Side-chain replacements in a minibinder against an IS116/IS110/IS902 family transposase

The target is an IS116/IS110/IS902 family transposase from Actinomycetes.

Target sequence: MQLQDNHQQLRTLANHAAPGLQELPGIGPVAAAIIVCAYSQAGRIRSEAAFAALGGVAPIPASSGNTTRHRLSRAGDRQLNRAFDIIVRTRMISDPTTRTYVARRTAEGMTTRETRRCLKRYVCRSVFRHLQAAA

Starting binder sequence: MDDEDEEEEEEEEFERMWKRYKRAIRHGSLNKNDGLKMLVEVLRYVLKNDRFNKYFFEFLEELQ

Predicted structure:
Amino acid sequence: MQLQDNHQQLRTLANHAAPGLQELPGIGPVAAAIIVCAYSQAGRIRSEAAFAALGGVAPIPASSGNTTRHRLSRAGDRQLNRAFDIIVRTRMISDPTTRTYVARRTAEGMTTRETRRCLKRYVCRSVFRHLQAAA
Amino acid sequence: MDDEDEEEEEEEEFERMWKRYKRAIRHGSLNKNDGLKMLVEVLRYVLKNDRFNKYFFEFLEELQ
């Protein structure tokens, strides 16, 4: 099997499971696969807040009181969190809308860490809405 | 073959594949293409039956 062939197969499988997810900025085949597996295991009835908690991006634990802490697994939680980190970093490098947002927040005095946290919440919300609409 | 036999065979097949991949990772003999091939194979099982989701995540941890 050629490297191109395996990469294309992974892209194809992830796209079949979550059509259009990889069209979102910064989402490649590996990140898409992680997200699909996490969303599938969590079930369609999980809320946006619960999905954010699994990825470690919940801003305030208001929904954690509603959630009895359904976990993917320790590895699953870490991998989902990592996937969001990678997407945010990719967007900060290459996505014009993200770069404009970062410049604005920096001018307002927000730290890079705070800005990344906000971006991760945005990405998580965007992904969840995408997956929910496709269901 | 009935449904219980099919599930048992599928699980055994997955476990054999999983053990083979873990050994290959531990020995450090994997190139990038081998890792991608393994992800594709694991993902096929996961998409067919979500009981394999935890193994997918554990597999990714082993690659890192």

All structures and outcomes here are computed, not measured, and may not reflect real binding.

(1) The first candidate is L47W. Leu47, in the binder's second helix, rests against target Leu13 and Ala17. The predicted result is a large loss of binding. No reliable bound arrangement emerges, possibly because tryptophan is too bulky for this spot. The starting design is retained.

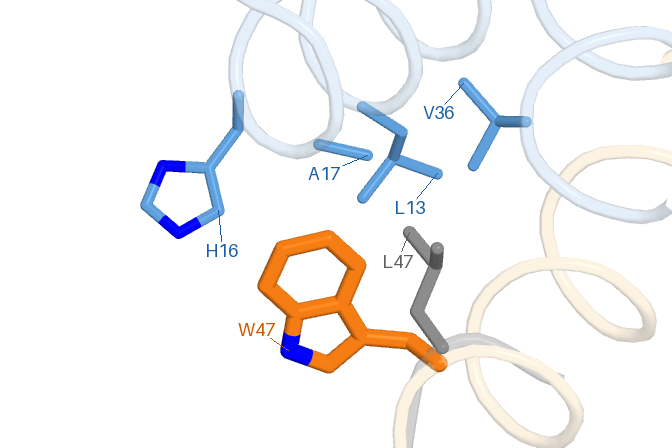
L47W beside target Leu13, His16, Ala17 and Val36, with the old side chain gray, the new one orange and target residues blue. In every panel, a dashed line is a polar contact in that particular model; some don't hold up in repeat predictions, and the text doesn't count them.

(2) L36Y/V40H/F57D alters binder Leu36, which touches target Leu3; Val40, which touches Gln9 and Leu10; and third-helix Phe57, which lies against Ile34, Cys37, Ala38, Ala75, Gly76 and Gln79. This candidate is predicted to bind far more weakly and is dropped. The model cannot place it with confidence. Burying aspartate on a largely nonpolar patch is a plausible cause, though no replacement is isolated.

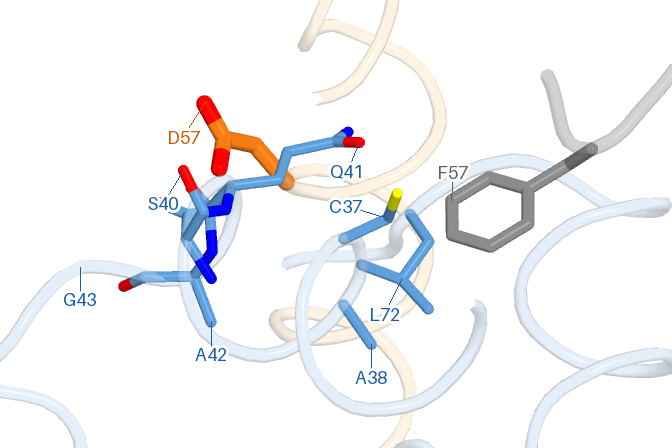
F57D, overlaid on the earlier complex, near target Cys37, Ala38 and Gln41.

(3) L43F changes a second-helix leucine that contacts target Leu13 and Ala33. It renders the binder stickier in the model and becomes the best design so far. Phe43 keeps both contacts and also reaches target Leu10, Ala14, Val36 and Cys37, suggesting that the ring fills a hydrophobic pocket more completely. Nearby, binder Asn53 gains a hydrogen bond to target Ser40, while binder Leu39 and Leu47 lose touch with Leu10 and Ala17, respectively.

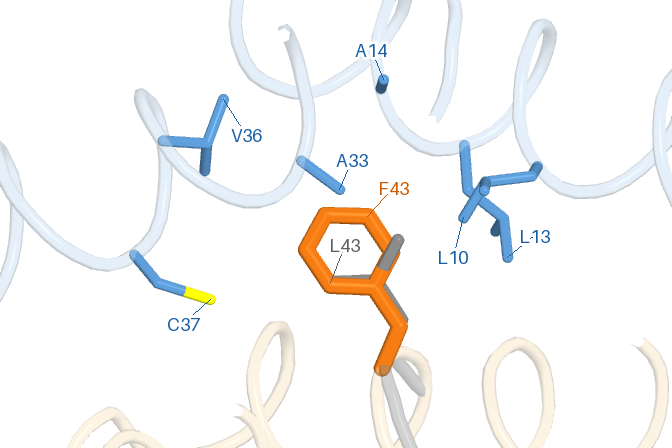
L43F among target Leu10, Leu13, Ala14, Ala33, Val36 and Cys37.

(4) F56E/E58F/L60A lies in the binder's third helix. Phe56 contacts target Ala33, Ile34 and Cys37, Glu58 only grazes Ala75, and Leu60 meets Ile34 and Gln79. With these replacements, predicted affinity falls sharply, and they are discarded. No dependable complex results, perhaps because two hydrophobic side chains covering target Ile34 are lost together.

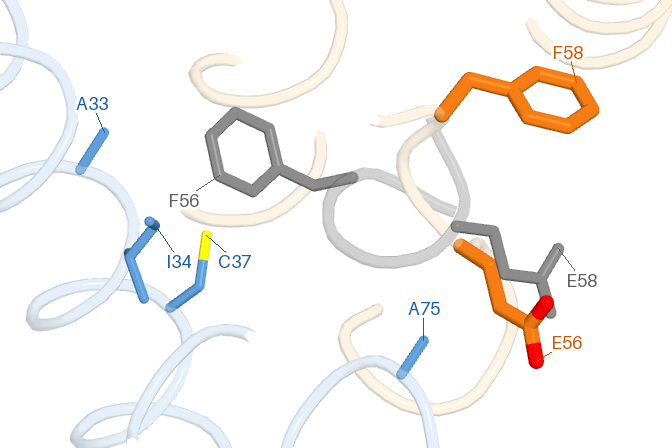
F56E/E58F, overlaid on the earlier complex, near target Ala33, Ile34, Cys37 and Ala75.

(5) F43K/L47K/L60V replaces the binder's pocket-filling Phe43, Leu47 on target Leu13, and Leu60 on target Ile34 and Gln79. The modelled interaction suffers badly, and the candidate is set aside. Its position on the target is uncertain. Two lysines facing nonpolar surface would be costly to strip of water, although the shorter Val60 may also contribute.

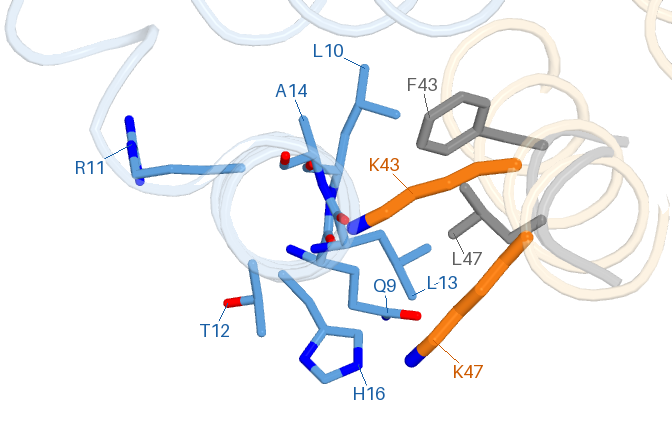
F43K/L47K, overlaid on the earlier complex, near target Leu10, Leu13 and Ala14.

(6) In N33L/V40L/L60T, the outgoing binder Asn33 hydrogen-bonds to target Asn6 and the Leu3 backbone, Val40 touches Gln9 and Leu10, and Leu60 touches Ile34 and Gln79. The prediction is a large loss, so the best design so far stands. With no trustworthy complex to inspect, lost hydrogen bonds, crowding at position 40 and reduced packing at 60 all remain possible causes.

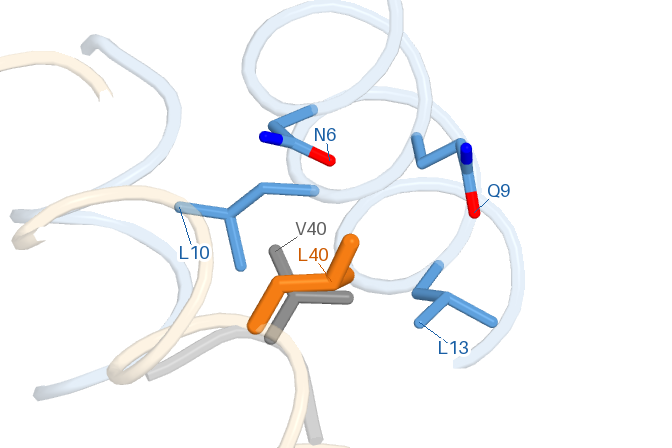
V40L beside target Asn6, Gln9, Leu10 and Leu13.

(7) N33E/K37R/D50R changes binder Asn33 again, along with Lys37, which lies against target Asn6, and Asp50, which just brushes Ser40 and Gln41. The combination is predicted to strengthen binding and is carried forward. Glu33 keeps a hydrogen bond to Asn6 but leaves Leu3, Arg37 still touches Asn6, and Arg50 packs against and hydrogen-bonds to target Ser40. Arginine's longer reach may explain the gain, but the three effects cannot be separated.

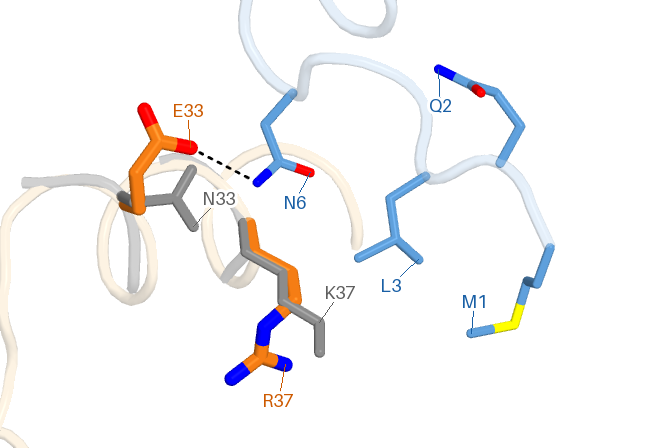
N33E/K37R near target Met1, Gln2, Leu3 and Asn6.

(8) E33L acts alone on the binder glutamate that hydrogen-bonds to target Asn6. In the model it leaves the binder far less sticky, and Glu33 stays. Leu33 settles against target Gln2 and Leu3, while binder Arg37 loses Asn6 and Val40 loses Leu10. Asparagine and glutamate both hydrogen-bond to Asn6 from here, so a polar side chain probably anchors this end of the helix.

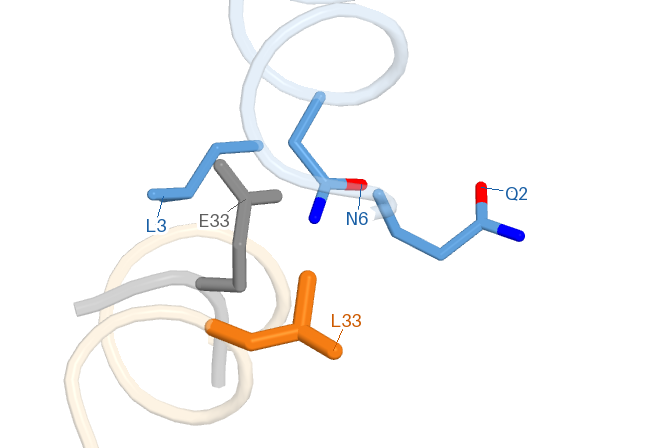
E33L with target Gln2, Leu3 and Asn6.

(9) D5E/L36D/N53A involves binder Asp5, which has no lasting target contact; Leu36, now against target Asn6 and His7; and Asn53, which touches Cys37 and hydrogen-bonds to its backbone and to Ser40. Affinity is expected to stay about the same, and the candidate is not adopted. Asp36 still touches Asn6, and Ala53 still touches Cys37. Position 53's hydrogen bonds seem dispensable, or are offset by a new backbone hydrogen bond between binder Glu33 and target Asn6.

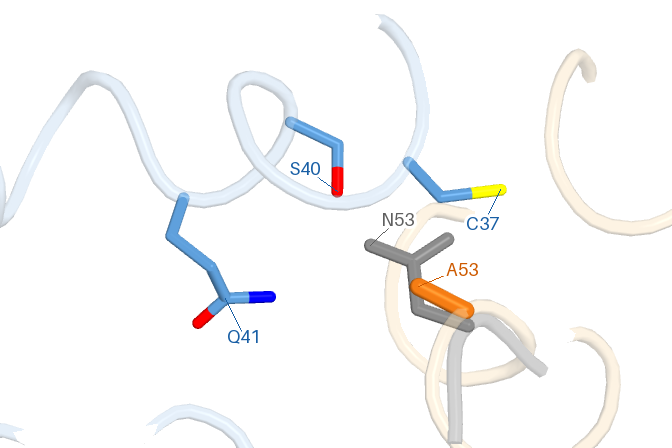
N53A beside target Cys37, Ser40 and Gln41.

(10) D3S/L36D/F57N changes binder Asp3, which is off the interface; Leu36, on target Asn6 and His7; and Phe57, spread over the patch around target Ile34, Cys37 and Gly76. The predicted interaction suffers, and the candidate is dropped. Asp36 hydrogen-bonds to target His7 and Asn57 to target Asp77, but Asn57 retains only Gln79 of its former packing partners. Because L36D appears tolerated in candidate 9, lost hydrophobic packing at 57 is the likelier cause.

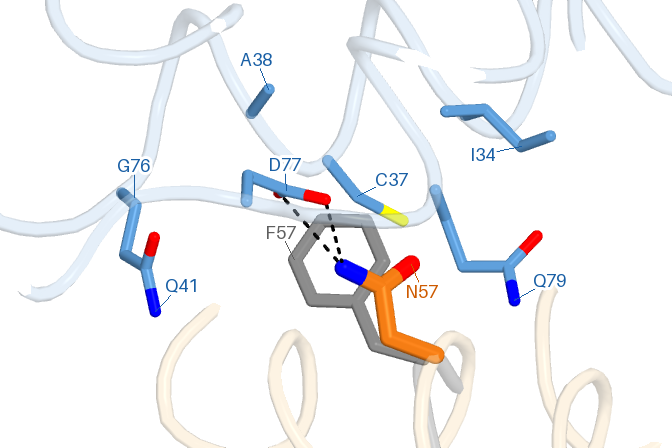
F57N with target Ile34, Cys37, Gly76, Asp77 and Gln79.

(11) R37V/F43W/E61M replaces binder Arg37, on target Asn6; Phe43, in the pocket; and Glu61, which touches Ala75, forms a salt bridge with Arg78 and hydrogen-bonds to Gln79. The computed outcome is a large loss, and nothing is kept. No convincing complex forms. Tryptophan may overfill the pocket, and methionine cannot form the salt bridge, but neither is tested alone.

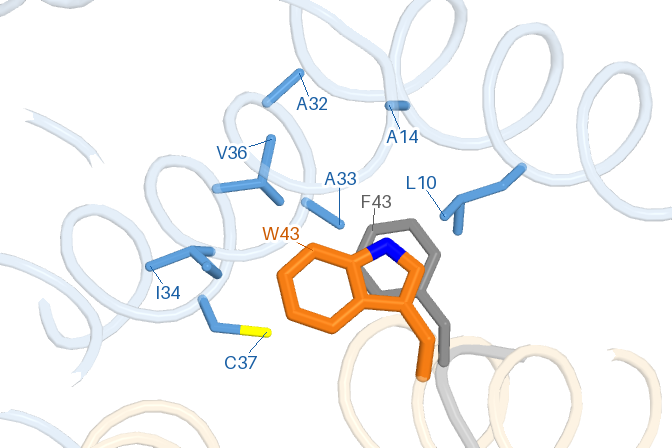
F43W, overlaid on the earlier complex, among target Leu10, Ala14, Ala33, Val36 and Cys37.

(12) L36D/N53A/F57L revisits binder Leu36 on target Asn6 and His7, Asn53 on Cys37 and Ser40, and Phe57 on the patch around Ile34. It is predicted to strengthen binding and becomes the best design so far. Asp36 touches Asn6, Ala53 touches Cys37, and Leu57 contacts Ile34, Cys37 and Gly76, while binder Leu47 regains target Ala17. The first two replacements make little difference in candidate 9, which points to F57L, at least in their company. Leucine touches fewer residues than phenylalanine but may fit more comfortably while staying nonpolar.

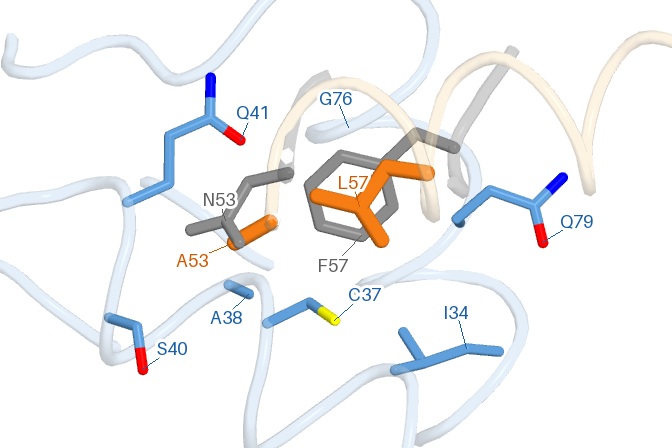
N53A/F57L near target Ile34, Cys37, Ser40 and Gly76.

(13) E15F/H27E/L57N changes binder Glu15 and His27, first-helix residues with no persistent target contact, and Leu57, on target Ile34, Cys37 and Gly76. The binder becomes less sticky in the model, so the candidate is discarded. Positions 15 and 27 remain off the interface, while Asn57 again trades the nonpolar patch for Gln79 and a hydrogen bond to target Asp77. As in candidate 10, that bond seems insufficient compensation.

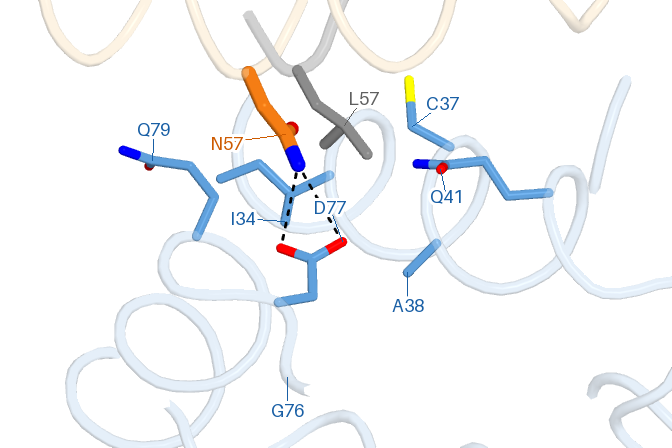
L57N with target Ile34, Cys37, Gly76, Asp77 and Gln79.

(14) D2L/R16K/S29K affects binder Asp2 and Ser29 in loops and Arg16 in the first helix, none in regular contact with the target. Predicted affinity stays about level, and the replacements are not kept. The new side chains also stay clear of the target, which probably explains the result.

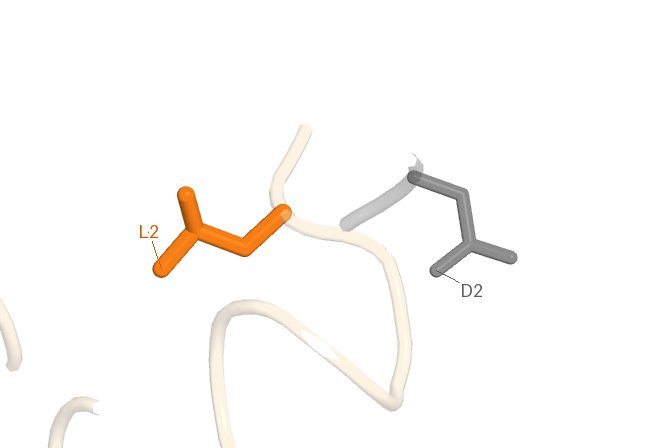
D2L, with the old binder overlaid on the new complex and no target residue close enough to draw.

(15) A53W/F56V/Q64H replaces binder Ala53, on target Cys37; Phe56, on Ala33, Ile34 and Cys37; and the terminal Gln64, which hydrogen-bonds to Gln79 and Arg82. The modelled interaction suffers severely, and the candidate is dropped. Its bound arrangement is unresolved. Crowding at 53, a cavity at 56 or disrupted hydrogen bonds at 64 could each contribute.

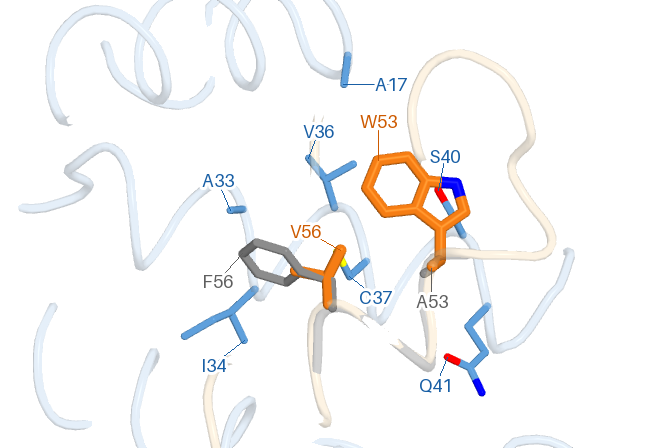
A53W/F56V near target Ala33, Ile34, Cys37 and Ser40.

(16) S29K changes only the binder's loop serine, which makes no sustained contact with the target. The prediction is essentially no change, and Ser29 stays. Lys29 does not engage the target either, consistent with candidate 14.

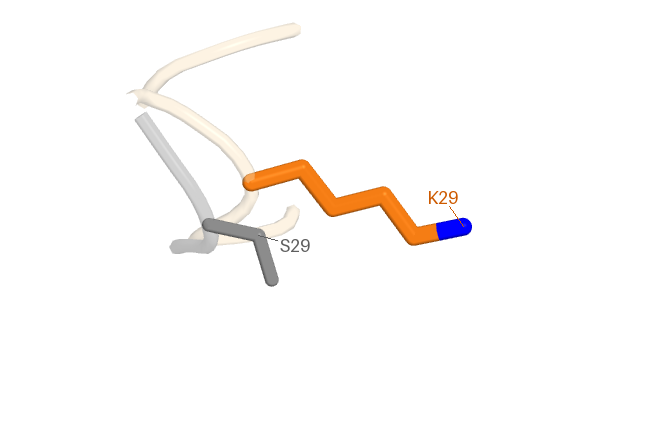
S29K, with no target residue close enough to draw.

The best design overall is candidate 12, carrying N33E/L36D/K37R/L43F/D50R/N53A/F57L. It is predicted to bind far better than the starting design, with a confidently modelled interface.

Final binder sequence: MDDEDEEEEEEEEFERMWKRYKRAIRHGSLNKEDGDRMLVEVFRYVLKNRRFAKYFLEFLEELQ

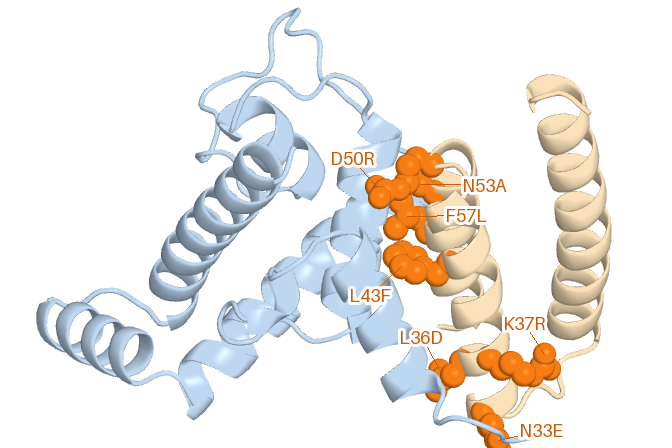
The whole final complex, with the target pale blue, the binder pale orange and side chains that differ from the start as orange spheres.

Against this target, the predictions favor a well-fitted hydrophobic center on the binder's second and third helices. Phenylalanine at binder position 43 fills the pocket around target Leu10, Leu13 and Val36, and leucine at 47 covers Leu13 and Ala17. Binder Phe56, Leu57 and Leu60 surround target Ile34, with leucine apparently preferable to phenylalanine at 57. Alanine suffices at 53.

At the rim, the predictions favor polar residues, most clearly a hydrogen-bonding side chain at binder position 33, near target Asn6. The best design also pairs binder Arg44 with target Gln9, Arg50 with Ser40, Glu61 with Arg78 and Gln79, and Gln64 with Gln79 and Arg82, although none of these is tested alone. Single replacements argue against tryptophan at 47 and leucine at 33. Combined ones suggest avoiding charged or polar side chains at 43, 47, 56 and 57, tryptophan at 43 or 53, and smaller residues at 56 and 60. Changes confined to positions away from the interface offer little predicted benefit.